Researcher: The target is a cyclophilin-like domain-containing protein from Akkermansia, possibly just one domain of it. The binder is a 76-residue minibinder.

Target sequence: MKKIHFSRRTAGIRNSFSVLALLFCMASCDVEGTAGHSGADAPHSDMAAGPHPQNNKPMNNVIKITVGSSTFTATLSDNAAAAAFQALLPLTLKMEDVNGNEKFYRLSRPLPVAAANPGIVHEGDLMLWGAGGLVLFYKTFSTSYNYTRLGRIDNAAGLAGALGSGDVEVTFELKQN

Starting binder: MSETERVVEFLKQQAGEIGRPGKAISEAAEEVLEVRDDPEELAEKKELLASFAEELAAALPELAEQFREAAERLRQ

Backbone model:
Amino acid sequence: MKKIHFSRRTAGIRNSFSVLALLFCMASCDVEGTAGHSGADAPHSDMAAGPHPQNNKPMNNVIKITVGSSTFTATLSDNAAAAAFQALLPLTLKMEDVNGNEKFYRLSRPLPVAAANPGIVHEGDLMLWGAGGLVLFYKTFSTSYNYTRLGRIDNAAGLAGALGSGDVEVTFELKQN
Amino acid sequence: MSETERVVEFLKQQAGEIGRPGKAISEAAEEVLEVRDDPEELAEKKELLASFAEELAAALPELAEQFREAAERLRQ
Repeated sequence: MKKIHFSRRTAGIRNSFSVLALLFCMASCDVEGTAGHSGADAPHSDMAAGPHPQNNKPMNNVIKITVGSSTFTATLSDNAAAAAFQALLPLTLKMEDVNGNEKFYRLSRPLPVAAANPGIVHEGDLMLWGAGGLVLFYKTFSTSYNYTRLGRIDNAAGLAGALGSGDVEVTFELKQN
Repeated sequence: MSETERVVEFLKQQAGEIGRPGKAISEAAEEVLEVRDDPEELAEKKELLASFAEELAAALPELAEQFREAAERLRQ
């Protein structure tokens, strides 16, 4: 098989990066400060008619995360990435520990991306790095990385203990009831 | 907590977080090289790798500034 001669990128290793980054940064410094107009919404009571027979449909944006014998409920974000992630469920993944802060898994196919810098990630945040880096945070700390938000564990008490310090199997599935 | 302890804790945190991008890029790059005769799979693996490279590139200017500042503060 004759591969192209890829060549000799002998270049000095640092110069090219700086120039490209700077140019892109300067081109897009515009301000956006459109505060949305929020009307008053008064969620008065939902006057659902009397007692509902139970329904056994899953909640649309709620998932169950299982780690060993522990279970957590998470609420998915309302965006295209979270919807695409939900469509992959159920998933059982061997997630890799990163620095005692997060568990990480590379998905096999890209999801939609709407990345932004959150400034601070929080214990229980479920995030997408790039188009396929699934991240479950179990510490709160500042970050320079952009993420697309997928969801958040509603009550993260006990999450770090359940995840432990090493690689761990995590099951994600639609919550039923 | 002293100034030195704050800077050291920051560096410990950031050093650990830097390893994730490098490992993810290295592994995604291997997957691109392993695709055989499947143009759709190749396009998907290239998109994953490109997305990781872009996110690292986006974070690098801030990280570089933070590490330079940390080094300066430690030398004070």

What is the site like?

Modeller: It spans several strands and loops. The target offers aromatic surface at Phe104, Trp129 and Tyr145, acidic groups at Glu96 and Glu102, and basic ones at Arg106 and Arg109. The binder lays its first and second helices across them. Every structure and effect here is computed, and none is confirmed by experiment.

Researcher: What does lysine 45 to glutamate do, in the binder's second helix?

Modeller: Predicted affinity decreases sharply. Lys45 donates a hydrogen bond to the backbone of target Ser108, which glutamate cannot do. Glu45 forms a salt bridge with target Arg106 instead, but the binder shifts and its Glu17 loses contact with target Asn101 and Phe141. The new charge pair apparently cannot compensate, and the parent sequence stays.

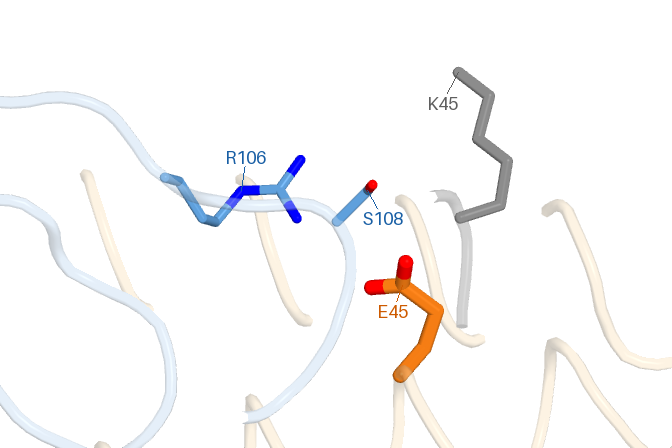
Lysine 45 to glutamate near target Arg106 and Ser108, with the old side chain gray, the new one orange and target residues blue. In every panel, a dashed line is a polar contact in that particular model; the text follows the consensus of the predictions, so the two can differ.

Researcher: And glutamate 47 to glutamine with glutamate 55 to leucine, on that same helix?

Modeller: The calculation strongly disfavors the pair. Gln47 still rests on target Pro110, while Leu55 keeps target Trp129 and adds Tyr145. Elsewhere, binder Arg20 stops packing against target Val98 and Tyr147, and binder Glu62 loses its hydrogen bond to target Ser144. Those losses may outweigh the added hydrophobic contact, though neither edit can be blamed individually.

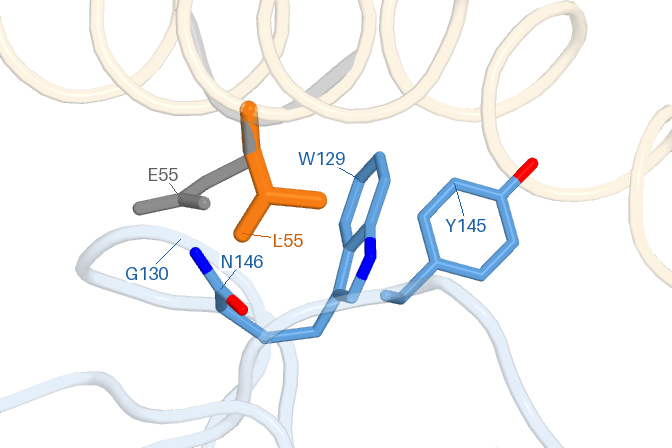
Glutamate 55 to leucine, with target Trp129, Gly130, Tyr145 and Asn146.

Researcher: In the first helix, what about proline 21 to leucine with glycine 22 to serine?

Modeller: Predicted affinity increases, and this candidate becomes the parent sequence. Leu21 lies against target Trp129 and Tyr145, as proline does, and neither residue at 22 makes a lasting contact. Binder Gln14 and Glu17 gain contacts with Tyr145, while Glu17 leaves target Asn101 and Phe141 and binder Arg20 leaves Trp129. Leucine suits aromatic surfaces, and replacing proline and glycine may steady the helix, but the credit belongs to the pair.

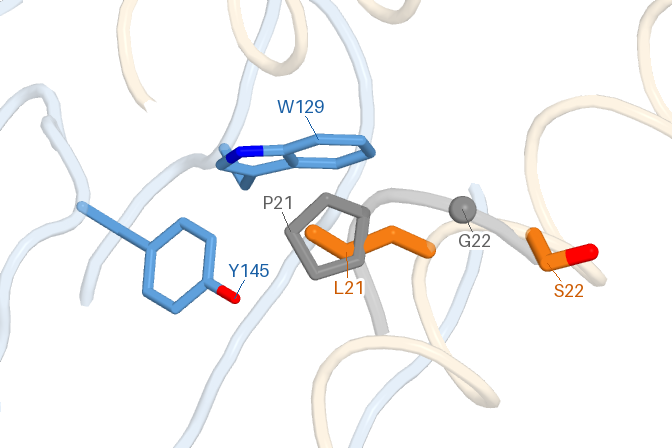
Proline 21 to leucine and glycine 22 to serine, with target Trp129 and Tyr145.

Researcher: Suppose alanine 28 to leucine, in the first helix, accompanies lysine 45 to glutamate?

Modeller: That brings a large decrease in predicted affinity. Leu28 packs against target Arg106, which alanine only grazes, but Glu45 has no stable partner. The binder moves, and its Glu27 loses the salt bridge to Arg106. Both Glu45 candidates give up the Ser108 backbone bond, suggesting a shared cause. Leu28's own effect remains unknown.

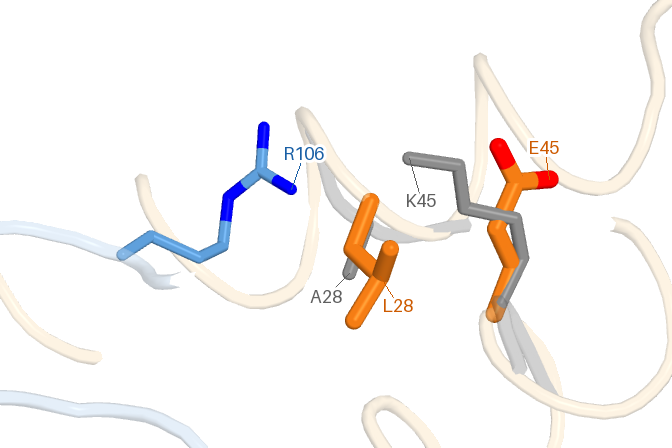
Alanine 28 to leucine and lysine 45 to glutamate, with target Arg106.

Researcher: How does leucine 63 to tyrosine fare, in the second helix?

Modeller: It is disfavored by the calculation. Leu63 packs against target Tyr145. Tyrosine keeps that contact and adds hydrogen bonds to target Ser144, yet binder Gln66 loses its bond to Ser144 and binder Gln14 its bond to Tyr145. The larger, more polar side chain may gain partners at its neighbors' expense.

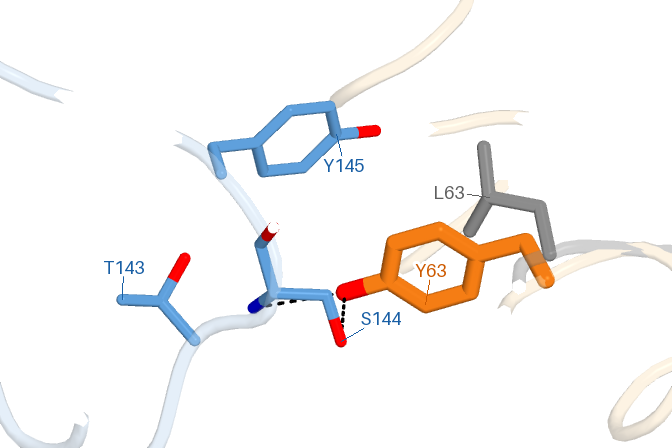
Leucine 63 to tyrosine, with target Thr143, Ser144 and Tyr145.

Researcher: What about leucine 63 to glutamine, plus glutamine 14 to lysine in the first helix?

Modeller: Predicted affinity decreases. Position 14 trades its hydrogen bond with target Tyr145 for one with Ser144, while Gln63 packs against and bonds to Tyr145. The binder repositions, and its Glu62 leaves Ser144. Both replacements at 63 are consistent with a preference for nonpolar leucine, although Lys14 could contribute here.

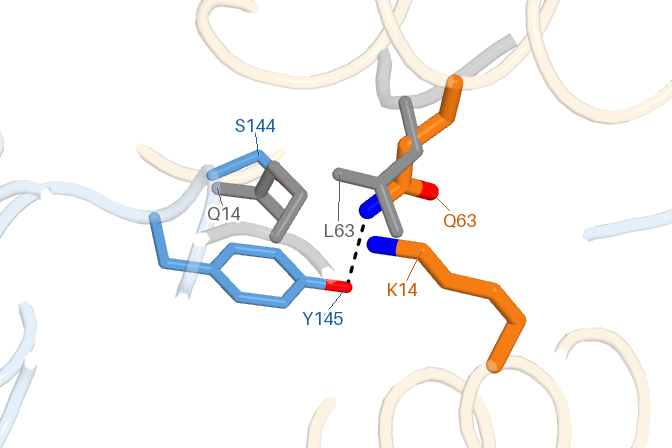
Leucine 63 to glutamine and glutamine 14 to lysine, with target Ser144 and Tyr145.

Researcher: Take isoleucine 18 to leucine with glutamate 31 to lysine, both in the first helix.

Modeller: This candidate is heavily disfavored, and the calculation finds no reliable placement for it. In the parent sequence, Ile18 just brushes target Tyr145, whereas Glu31 forms a salt bridge with target Arg106. Putting a positive charge opposite that arginine is the likelier problem, but the edits are not separated.

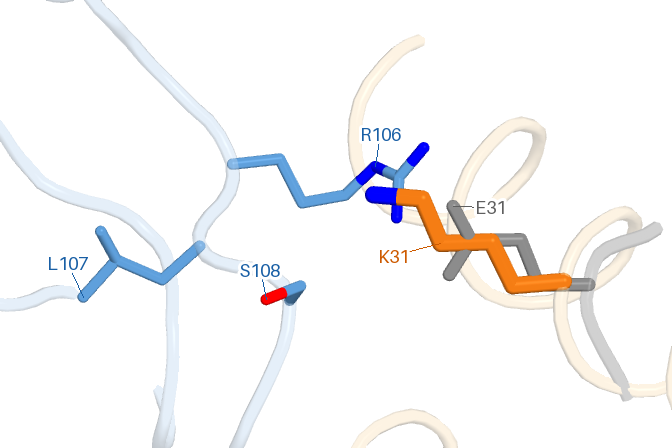
Glutamate 31 to lysine, overlaid on the parent's pose, with target Arg106, Leu107 and Ser108.

Researcher: And threonine 4 to isoleucine, near the beginning of that helix?

Modeller: Predicted affinity is essentially unchanged. Neither side chain keeps contact with the target, so the added hydrophobicity presumably has nothing to meet. Thr4 stays.

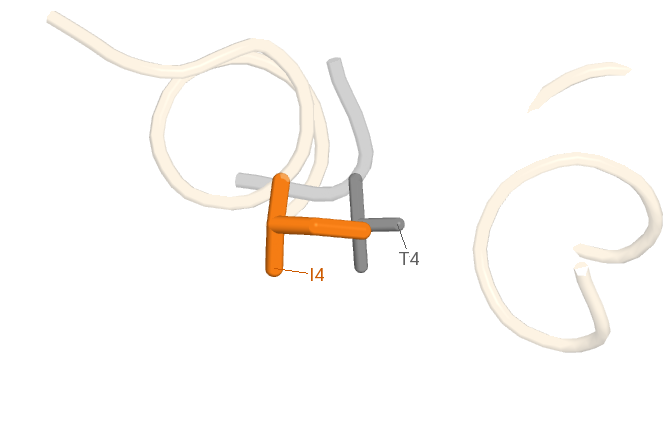
Threonine 4 to isoleucine, with no target residue near enough to draw.

Researcher: What happens with glutamate 44 to aspartate, in the second helix?

Modeller: The calculation shows no clear preference, so Glu44 remains. The shorter acid keeps the salt bridge to target Arg109 and the contact with Pro110. Packing against Arg109 disappears, as does binder Gln14's hydrogen bond to target Tyr145, at little apparent cost.

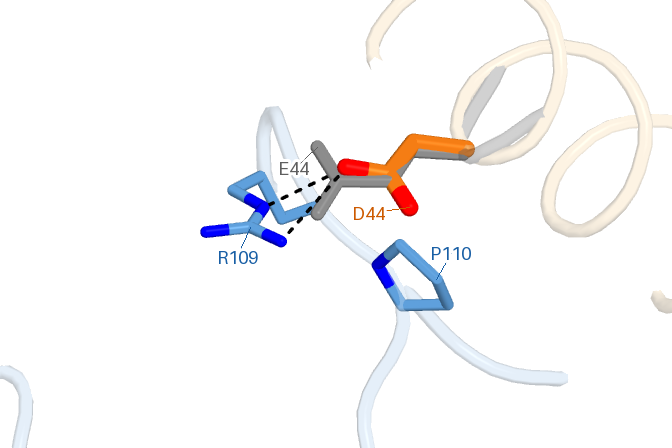
Glutamate 44 to aspartate, with target Arg109 and Pro110.

Researcher: How about glutamate 17 to arginine, in the first helix?

Modeller: This edit is favored by the calculation and joins the parent sequence. Glu17 sits near the like charge of target Glu102. Arginine forms a salt bridge there, keeps the Tyr145 contact and reaches target Phe141. Binder Gln13 also gains hydrogen bonds to target Asn99 and Asn101. Binder Arg20 gives up its links to Glu102 and Tyr147, and Gln14 its bond to Tyr145, but turning repulsion into attraction plausibly outweighs that.

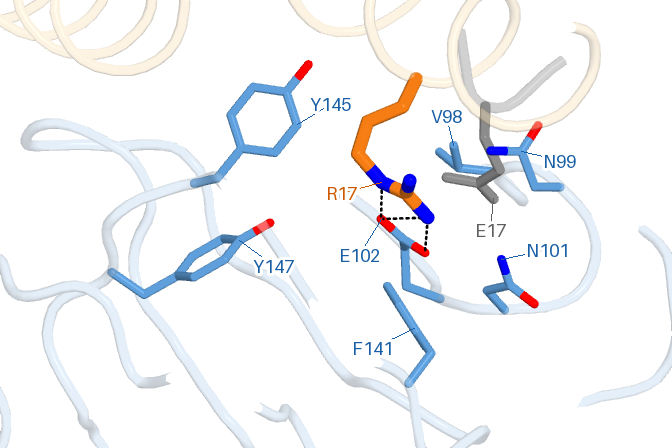
Glutamate 17 to arginine, with target residues including Asn99, Asn101, Glu102, Phe141 and Tyr145.

Researcher: What of glutamate 27 to glutamine in the first helix, with leucine 56 to lysine in the second?

Modeller: Predicted affinity decreases steeply, and the binder's position becomes uncertain. Glu27 lies near target Glu96 but forms a salt bridge with Arg106, so neutralizing it would remove both repulsion and attraction. Leu56 has only glancing contact with target Trp129 and Tyr145, and a charge there might disturb the binder's own packing. Either edit could be responsible.

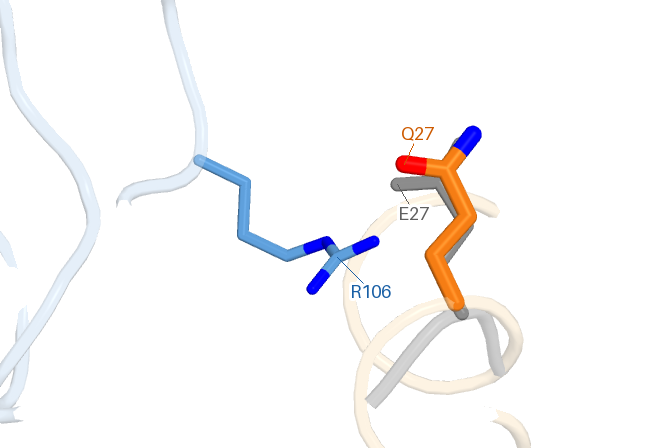
Glutamate 27 to glutamine, overlaid on the parent's pose, with target Arg106.

Researcher: Does glutamate 40 to leucine, in the second helix, matter?

Modeller: Predicted affinity hardly moves. Glu40 only skims target Arg109, and leucine finds no consistent partner. The position appears peripheral, and the edit is not kept.

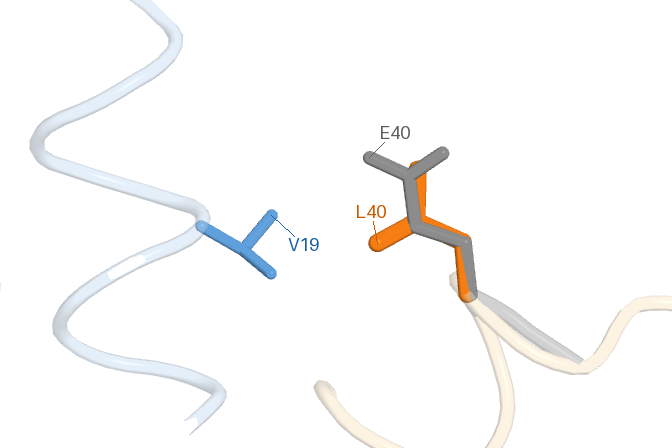
Glutamate 40 to leucine, with target Val19.

Researcher: And arginine 6 to glutamine, early in the first helix?

Modeller: It is neither favored nor disfavored, so Arg6 stays. Neither residue holds on to the target. The binder does shift, which the contacts at this position don't explain.

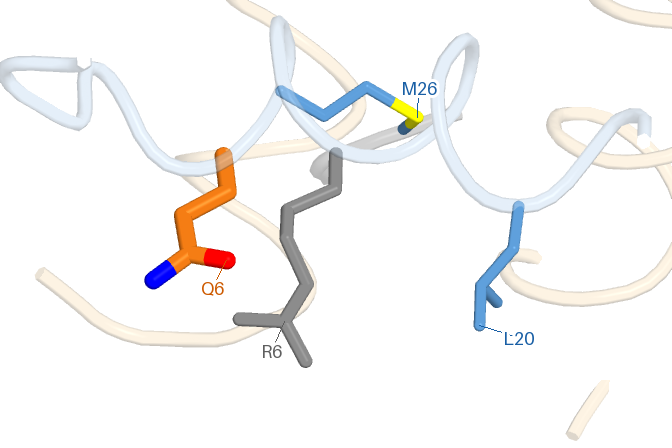
Arginine 6 to glutamine, with target Leu20 and Met26.

Researcher: What does serine 51 to glutamine do, in the second helix?

Modeller: A large decrease in predicted affinity follows. Ser51 fits against target Gly130 and Ala131 and hydrogen-bonds to the Ala131 backbone. Glutamine still touches both and reaches target Val113, but the bond is lost and the binder is displaced. A small hydroxyl side chain probably suits this close approach to the loop better.

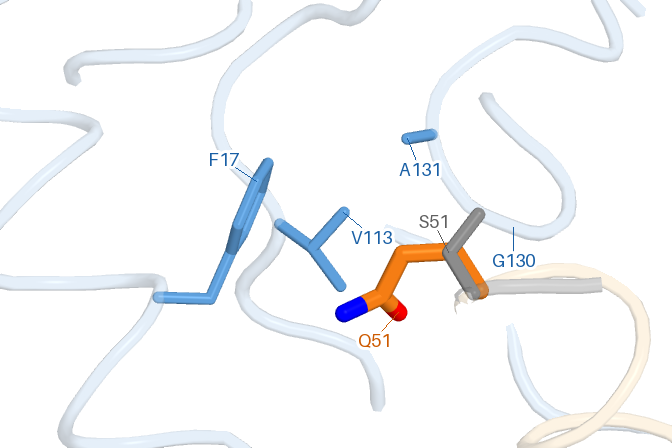
Serine 51 to glutamine, with target Phe17, Val113, Gly130 and Ala131.

Researcher: Consider glutamine 13 to asparagine with arginine 17 to glutamine, in the first helix.

Modeller: The calculation disfavors them. The shorter Asn13 retains a backbone hydrogen bond with target Asn99 but loses the side-chain bonds to Asn99 and Asn101. Gln17 keeps target Tyr145, loses Phe141, and offers Glu102 a hydrogen bond in place of a salt bridge. The binder shifts, and its Gln14 regains Tyr145. Lost reach and lost charge may both matter.

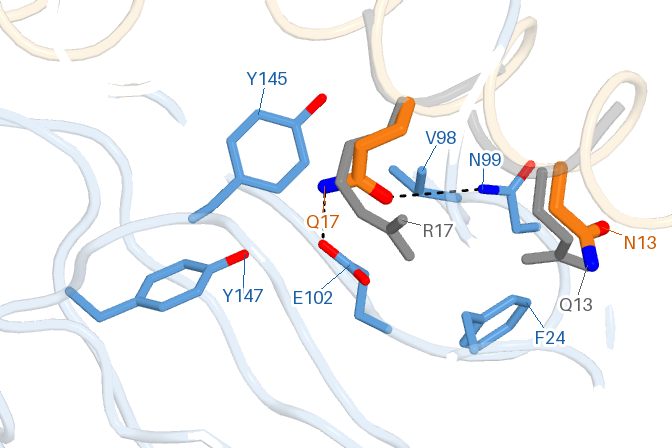
Arginine 17 to glutamine and glutamine 13 to asparagine, with target residues including Asn99, Glu102 and Tyr145.

Researcher: What about glutamate 44 to leucine, in the second helix?

Modeller: Predicted affinity stays about level, and Glu44 is retained. Leucine keeps the contact with target Pro110 while giving up Arg109 entirely. Since aspartate and leucine are both tolerated, that salt bridge seems dispensable.

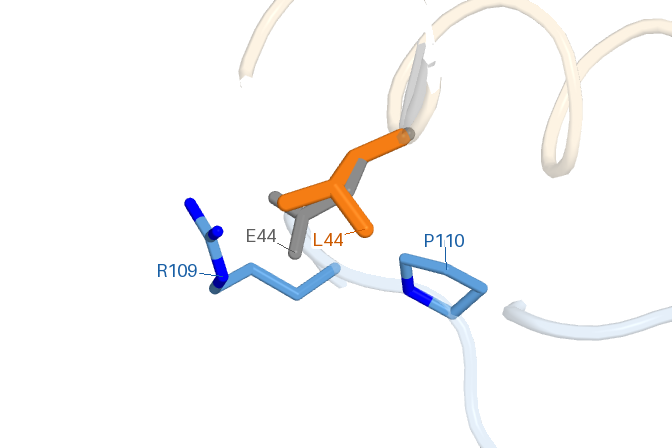
Glutamate 44 to leucine, with target Arg109 and Pro110.

Researcher: And glutamate 40 to lysine with glutamate 55 to arginine, on the same helix?

Modeller: The pair is strongly disfavored, with no dependable binding arrangement predicted. In the parent sequence, Glu40 is at the fringe of target Arg109 and Glu55 packs against target Trp129. Both candidates that replace Glu55 fare much worse, which casts suspicion on that position. Each carries another edit, though, and Lys40 could repel Arg109.

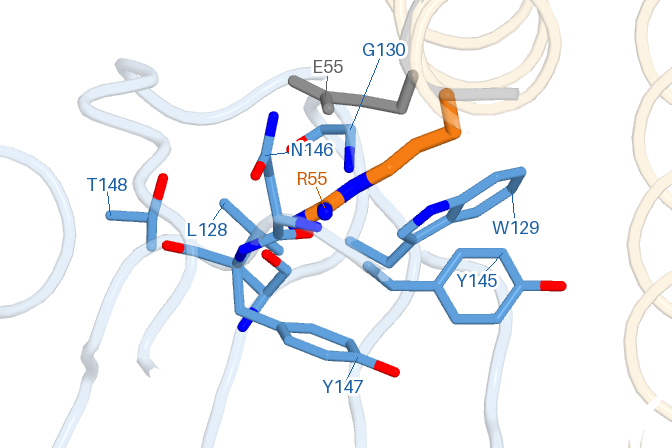
Glutamate 55 to arginine, overlaid on the parent's pose, with target residues including Trp129, Gly130 and Tyr145.

Researcher: Which design comes out best overall?

Modeller: The one carrying proline 21 to leucine, glycine 22 to serine and glutamate 17 to arginine. Its predicted affinity increases greatly over the start, and its interface is modelled with confidence.

Final binder: MSETERVVEFLKQQAGRIGRLSKAISEAAEEVLEVRDDPEELAEKKELLASFAEELAAALPELAEQFREAAERLRQ

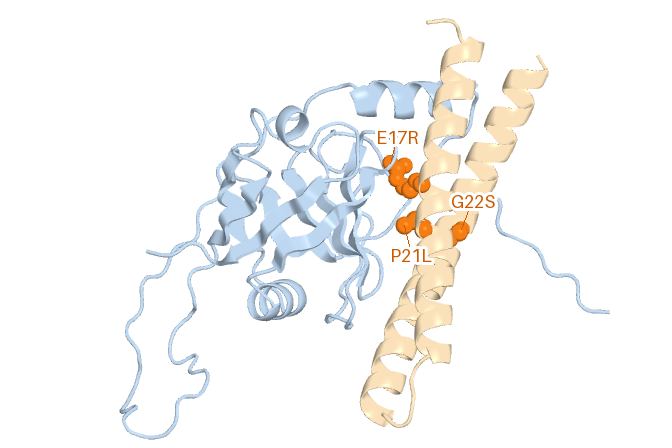
The whole final complex, with the target pale blue, the binder pale orange and side chains that differ from the start as orange spheres.

Researcher: So what does this target want from a binder?

Modeller: The predictions favor a long, positive side chain at binder position 17, facing target Glu102, and a small hydrogen-bonding one at 51, against the Ala131 backbone. They favor lysine at 45 for the Ser108 backbone and leucine at 63 for Tyr145. Leu21, favored together with Ser22, covers target Phe104, Trp129 and Tyr145. Binder Leu48 and Phe52 add packing around the target's Gly130 and Ala131 loop, and binder Arg20 and Lys23 pair with target Glu96, though no edit probes those four.

Paired edits suggest, less firmly, keeping acids at 27 and 31 for target Arg106, glutamine at 13 for Asn99 and Asn101, and Glu55 against Trp129. Positions 4, 6, 40 and 44 tolerate the single edits made there. The predictions argue against an acid at 17 or 45, a longer side chain at 51, and new contacts that come at the expense of existing ones.